The target was a trypsin-like peptidase domain-containing protein from an Omnitrophica bacterium, and the sequence used may represent a single domain.

Target sequence: MLSGLRSAVVEIIAEDASHFRKGAGVVMRRDGLIVCNMHTVQGASRILIRYDRTGRRPARIIRVFPEYDLILLKIDPPAPLSPVRLAGKQDVSLRQTVYHIGSSFLLDGTISEGRITGLGSSKSEIVHGNKDIDIIRLDIQLFKGDSGGPLFDQEGRLIGMVVAADTTRDRVSFAVPVNKIKKILSAP

Starting 66-residue minibinder: MTPPEIFNRTYDRSKRAVLRELAKRGVAPDSLEADRPLRILKLIHQKIFRKVLKRKGINQHVIVPV

Backbone model:
Amino acid sequence: MLSGLRSAVVEIIAEDASHFRKGAGVVMRRDGLIVCNMHTVQGASRILIRYDRTGRRPARIIRVFPEYDLILLKIDPPAPLSPVRLAGKQDVSLRQTVYHIGSSFLLDGTISEGRITGLGSSKSEIVHGNKDIDIIRLDIQLFKGDSGGPLFDQEGRLIGMVVAADTTRDRVSFAVPVNKIKKILSAP
Amino acid sequence: MTPPEIFNRTYDRSKRAVLRELAKRGVAPDSLEADRPLRILKLIHQKIFRKVLKRKGINQHVIVPV
């Protein structure tokens, strides 16, 4: 089950004249709609998406959502991509087992198991259930380039997207909940 | 100046050095052959960054976009 989810993860390559950045993204639709973090592509003159070991396509920006650090990108893939399944209920719990899948194709998209160690909001430190959760804290080790990668529940549904890590401690990282992605997908 | 800025500056320096070595071997930075060296860089850089913070006497947690 988990290994099949790797196909919904893509690598983002953001280029400018003399530099490039790598990040992760998640396939939202078979026709090549992809979500990633805005900070991965900020200032890039060209965006490439690697969706399998040999497949690369230039990406177009569809829409930017600075308030969420999210961006919708589009490629024209030669065959249908495999989109994620979004969680139907936005129920996340402390100590819930979760999985992160990286975008490295040489390493077959390393799957990392961890737990939710904290739930926060801009108005409340701890929230559970369907409340307005702004951030999910994790005990998963992340590194530069992981931002935009998916966070899955045990049923293989997308519950969040990883965005940040504490560089001074091991296995302290952060994801935004999937409800932010649902909002941008439903925006007019 | 800020700890996140130190993190990014030291990462960029180390990445340039790795990319120069890859270029000597004819390995493009966006190729699959570059993935393993760049992954190793990320592990080493985090250790370097923590040593820099310790040398500067900075004890706060440093959260960065990844």

The site on the target comprised His39, the loop from Gln141 to Ser147, and a strand and loop running from Val163 to Asp170. A further patch included Phe20, Lys22, Arg50, Arg53, Leu106 and Leu107. The binder engaged these surfaces with two helices, their connecting loop and a short C-terminal strand.

All structures and binding effects were predicted by computation, and none was measured experimentally. Each mutant was built from and compared with the baseline, the best design at that point.

## Gln46Pro

Gln46Pro made the modelled interaction far weaker. The glutamine, in the binder's second helix, had only grazed target residues such as Phe143 and Thr167, yet the mutant could not be placed reliably. Proline lacks the amide hydrogen needed for helical hydrogen bonding, so it probably distorted the helix.

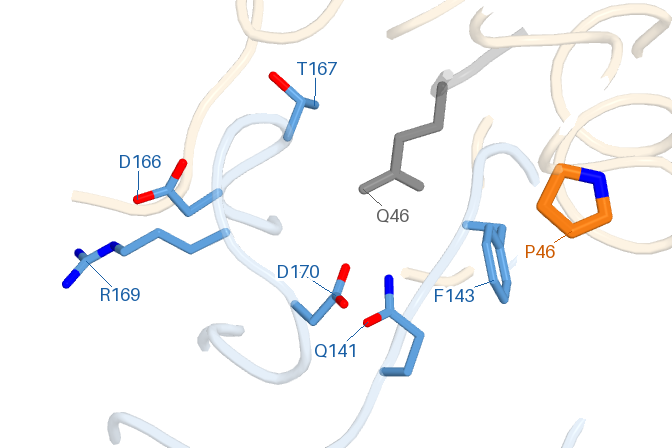
Gln46Pro overlaid on the baseline pose, with the old side chain gray, the new one orange, and target residues including Phe143 and Thr167 blue. Only one of the repeated predictions is pictured each time, with dashes for its possible hydrogen bonds; the text follows the consensus of the predictions, so the two can differ.

## Lys42Ala and Val66Glu

Together, Lys42Ala and Val66Glu left predicted affinity essentially unchanged and were not retained. In the second helix, alanine gave up the lysine's hydrogen bond to the target Lys144 backbone and most of its packing. At the C-terminus, glutamate kept backbone bonds to target Gly145 and Val163, lost those to Asp146 and Ser147, and bonded to the Lys144 backbone. New contacts elsewhere may have offset the losses.

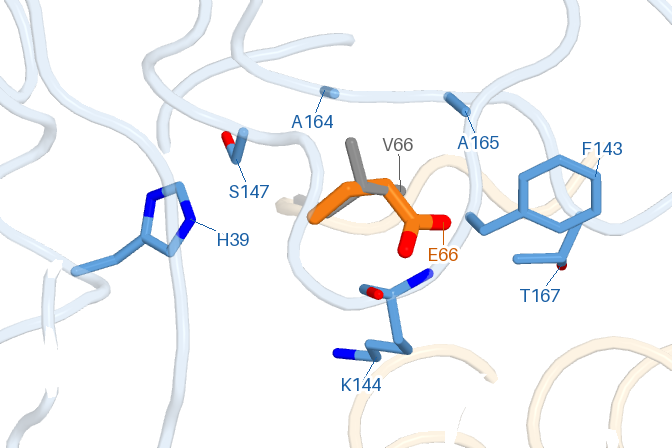
Val66Glu among target residues including Phe143, Lys144, Ser147 and Ala164.

## Leu53Tyr

The Leu53Tyr mutant was inferior by the score. The second-helix leucine had lightly brushed target Thr168, whereas tyrosine found no stable partner. Binder His61 also lost its hydrogen bond to that threonine, suggesting that the larger ring disturbed the neighbouring loop.

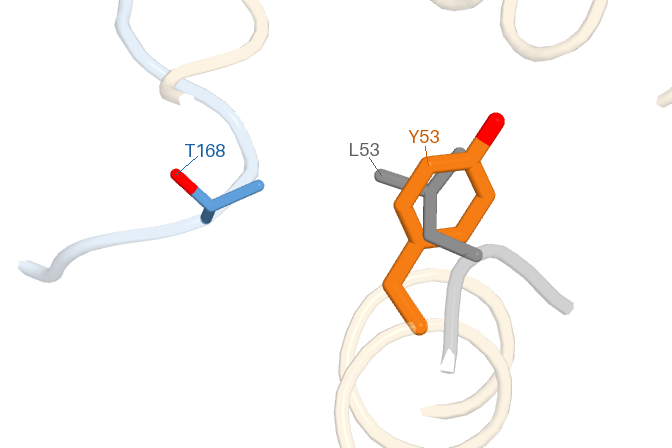
Leu53Tyr shown with target Thr168.

## Leu32Lys

With Leu32Lys, the modelled interaction stayed about as strong, and the baseline stood. Leucine, early in the second helix, had rested against target Arg50 and Arg53. Lysine gave up that packing and placed a like charge near the latter. These contacts did not explain why the substitution was tolerated.

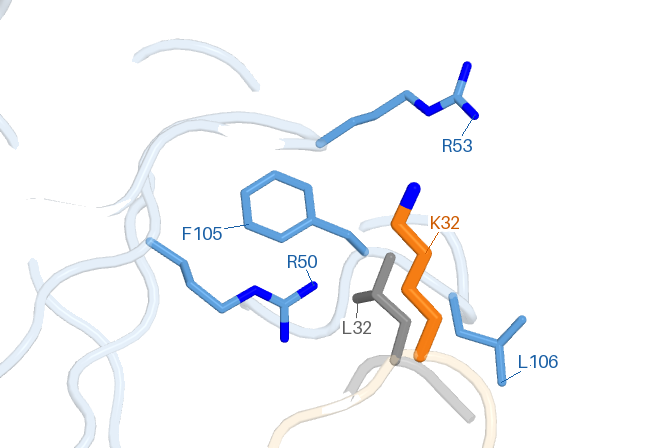
Leu32Lys near target Arg50, Arg53, Phe105 and Leu106.

## Leu38Thr and Arg50Glu

Combining Leu38Thr with Arg50Glu, both in the second helix, was expected to reduce affinity greatly. Binder Leu38 had made only marginal contact, but binder Arg50 had bonded to the backbone of target Thr167, lain against Thr168 and formed a salt bridge with Asp170. No dependable pose emerged for the mutant. Repulsion between glutamate and that aspartate was plausible, although threonine could also have destabilised the helix.

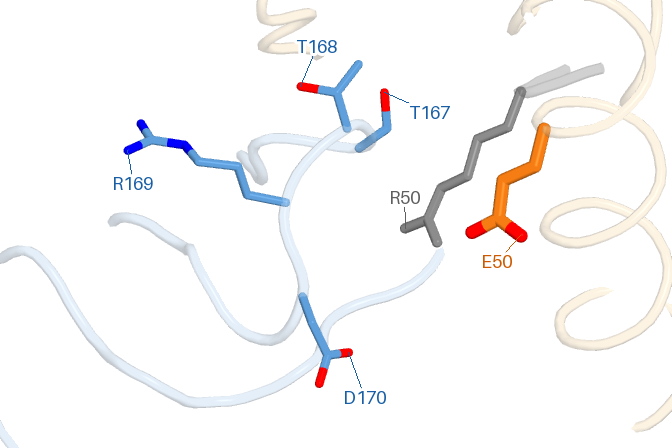
Arg50Glu beside target Thr167, Thr168, Arg169 and Asp170.

## Arg50Trp and Pro65Ile

The mutant carrying Arg50Trp and Pro65Ile was far inferior by the score, and its placement was uncertain. Tryptophan could not reproduce the salt bridge to target Asp170, while isoleucine replaced a strand proline that had leaned on target His39. Either substitution could have been responsible.

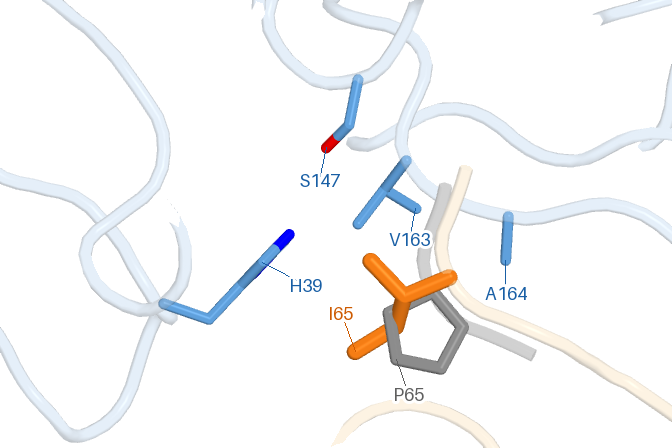
Pro65Ile with target His39, Ser147, Val163 and Ala164.

## Val62Arg and Ile63Lys

After Val62Arg and Ile63Lys, the modelled interaction became much weaker. Binder Val62, just before the strand, had bonded through its backbone to target Thr167, and binder Ile63 had packed against target Asp166 and Phe174. The mutant had no reliable binding geometry, perhaps because long, charged side chains supported this extended segment less well than compact, branched ones.

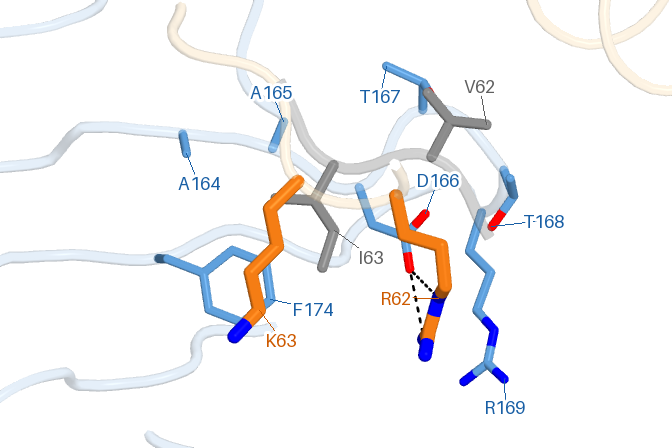
Val62Arg and Ile63Lys near target Asp166, Thr167, Thr168, Arg169 and Phe174.

## Arg39Leu and Arg50Val

A reduction in affinity was expected from Arg39Leu with Arg50Val. In the second helix, Leu39 traded the arginine's packing against target Leu107 for a glancing contact with Leu106. Valine lost the bonds to target Thr167 and Asp170, and the backbone pairing between binder Val62 and target Thr167 also disappeared. The hold on this target loop seemed to loosen, although neither substitution was tested alone.

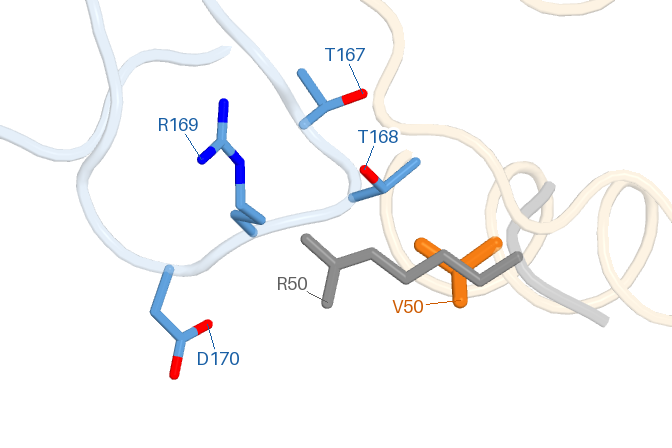
Arg50Val alongside the target loop from Thr167 to Asp170.

## Phe7Arg and Arg50His

Phe7Arg paired with Arg50His weakened the modelled interaction severely, leaving the pose unresolved. In the first helix, Phe7 had lain against target Lys144 and Thr167, where an arginine might be repelled by the lysine. Histidine, shorter than arginine and mostly neutral, was unlikely to preserve the salt bridge to target Asp170.

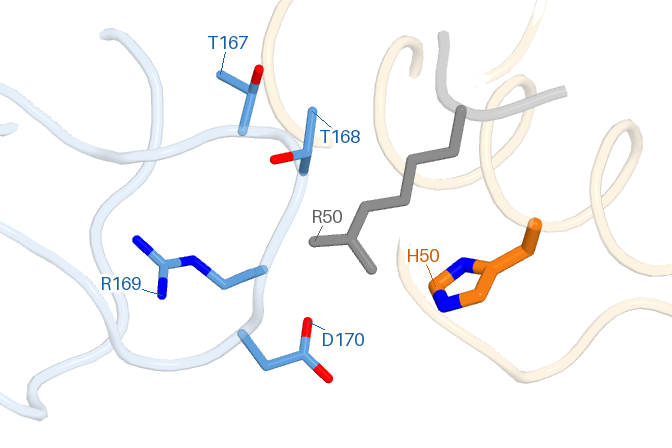
Arg50His overlaid on the baseline pose, with target Thr167 to Asp170.

## Asp35Met and Val62Lys

The Asp35Met and Val62Lys mutant proved greatly inferior by the score and could not be positioned with confidence. Methionine removed the second-helix charge that had paired with target Lys22. Lysine replaced the valine lying against target Thr168, possibly unsettling the adjacent backbone bonds. Their contributions could not be separated.

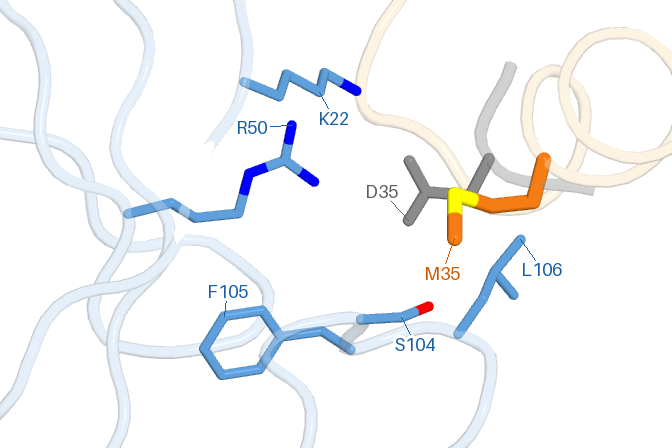
Asp35Met superimposed on the baseline pose, near target Lys22, Arg50 and Leu106.

## Met1Pro and Pro65Asp

Met1Pro with Pro65Asp made the modelled interaction stronger, and both entered the baseline. The binder's first residue had no persistent target contact before or after. Asp65, in the strand, kept the packing against target His39 and added a bond from its backbone to target Lys144. Binder Gln46 and Val66 gained packing against target Thr167 and Asp146, respectively, while binder Phe49 largely lost contact with that threonine.

Its location made Asp65 the likelier contributor, but it was not tested alone. Moreover, the same backbone bond had appeared with Leu53Tyr and Leu32Lys without any improvement, so that bond was an insufficient explanation.

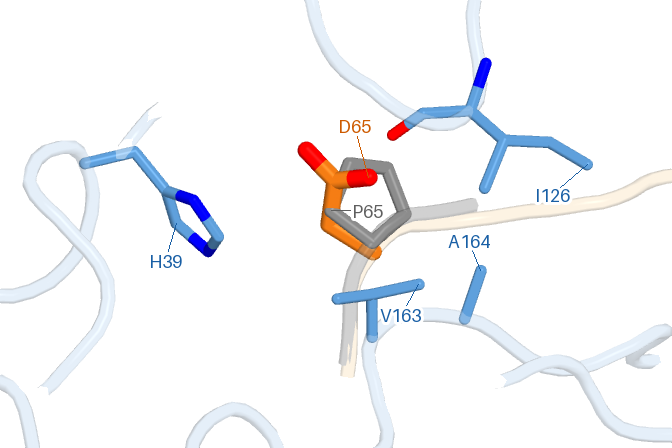
Pro65Asp with target His39, Ile126, Val163 and Ala164.

## Asp35Phe and Arg50Met

Introducing Asp35Phe and Arg50Met was expected to reduce affinity sharply. Phenylalanine settled against target Leu107 and methionine against target Thr168, but the salt bridges to target Lys22 and Asp170 were gone. Nonpolar packing apparently could not replace the charge pairs.

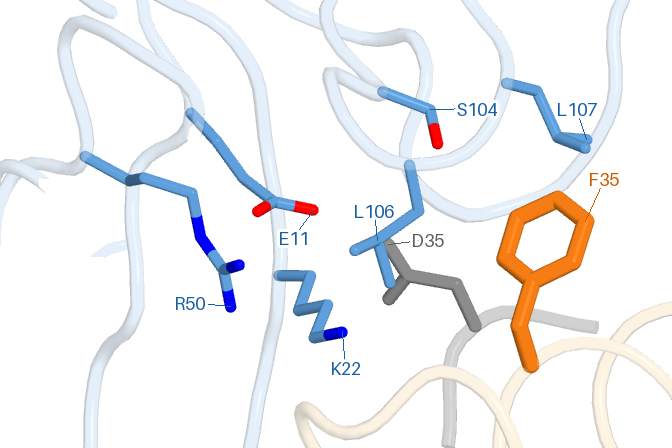
Asp35Phe among target residues including Glu11, Lys22, Leu106 and Leu107.

## Arg16Tyr and Phe49Tyr

Arg16Tyr and Phe49Tyr gave a mutant far inferior by the score. In the first helix, Tyr16 preserved the arginine's hydrogen bond to target His19 and added packing. In the second, Tyr49 turned a faint contact with target Thr167 into packing and a hydrogen bond. However, binder Gln46 lost its packing against that threonine, as did binder Val66 against target Asp146 and Ser147. These losses may have outweighed the gains, but did not clearly explain so large a decline.

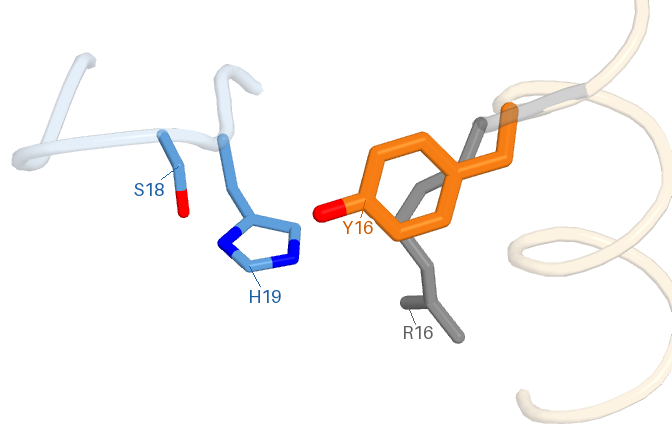
Arg16Tyr beside target Ser18 and His19.

## Lys42Trp

Lys42Trp was expected to enhance affinity and was carried into the baseline. Like lysine, tryptophan packed against target Phe143 and Lys144, but it bonded to the backbone of Leu142 instead of Lys144. The indole may have suited this loop by offering a broad surface and a hydrogen-bond donor without a positive charge. Elsewhere, the binder gained hydrogen bonds to target Lys22 and Ser104, while its own Phe7 and Asn8 lost contacts with target Lys144.

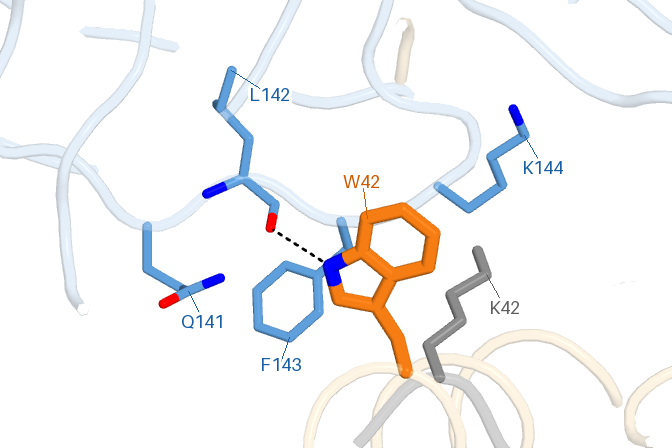
Lys42Trp beside target Gln141, Leu142, Phe143 and Lys144.

## Gln46Pro and Asp65Pro

With Gln46Pro and the reversion Asp65Pro, the modelled interaction grew far weaker. The glutamine had packed against target Thr167 and the aspartate had contacted target His39 and Lys144, but the mutant yielded no trustworthy pose. Because Gln46Pro alone had behaved similarly, helix disruption was the likely main cause.

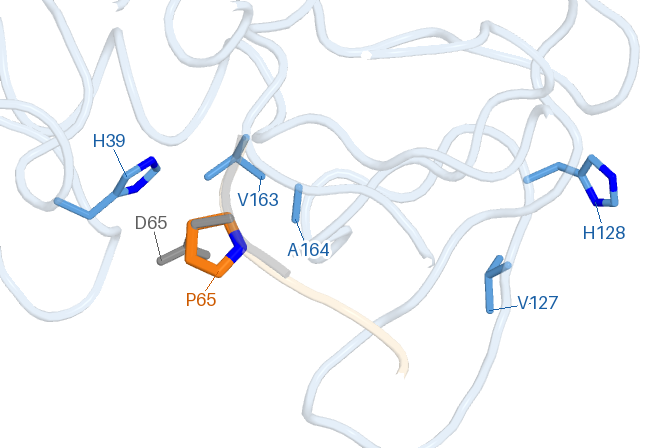
Asp65Pro near target His39, His128, Val163 and Ala164.

## The final design and the target's preferences

The best design carried Met1Pro, Lys42Trp and Pro65Asp. It was far superior to the starting design by the score, and its interface was predicted with confidence.

Final sequence: PTPPEIFNRTYDRSKRAVLRELAKRGVAPDSLEADRPLRILWLIHQKIFRKVLKRKGINQHVIVDV

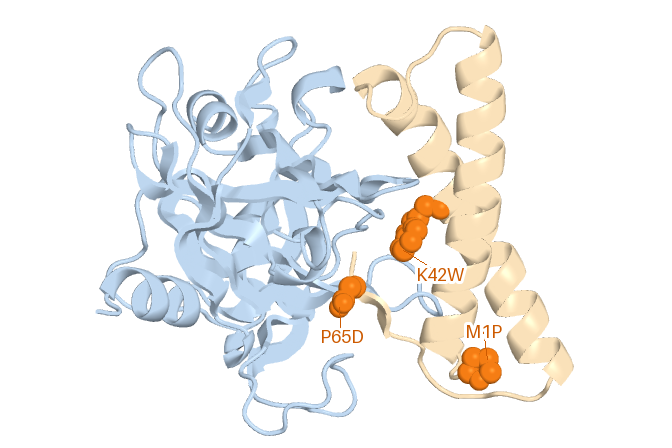
The final complex, with the target pale blue, the binder pale orange, and side chains that differ from the start as orange spheres.

The predictions favoured a binder whose C-terminal segment paired with the target backbone: Val62 with target Thr167, Val64 with target Ala165, and Val66 with target Gly145 to Ser147 and Val163. Branched hydrophobic side chains suited this segment, with aspartate at position 65 in the best design. On the second helix, the preferred residues were tryptophan at 42 against target Phe143 and Lys144, arginine at 50 opposite target Asp170, and aspartate at 35 opposite target Lys22. Support for these salt bridges was consistent but came entirely from double mutants.

The predictions disfavoured proline at binder position 46, tyrosine at 53, paired tyrosines at 16 and 49, and combinations that placed positive charge at 62 or 63 or removed either salt bridge.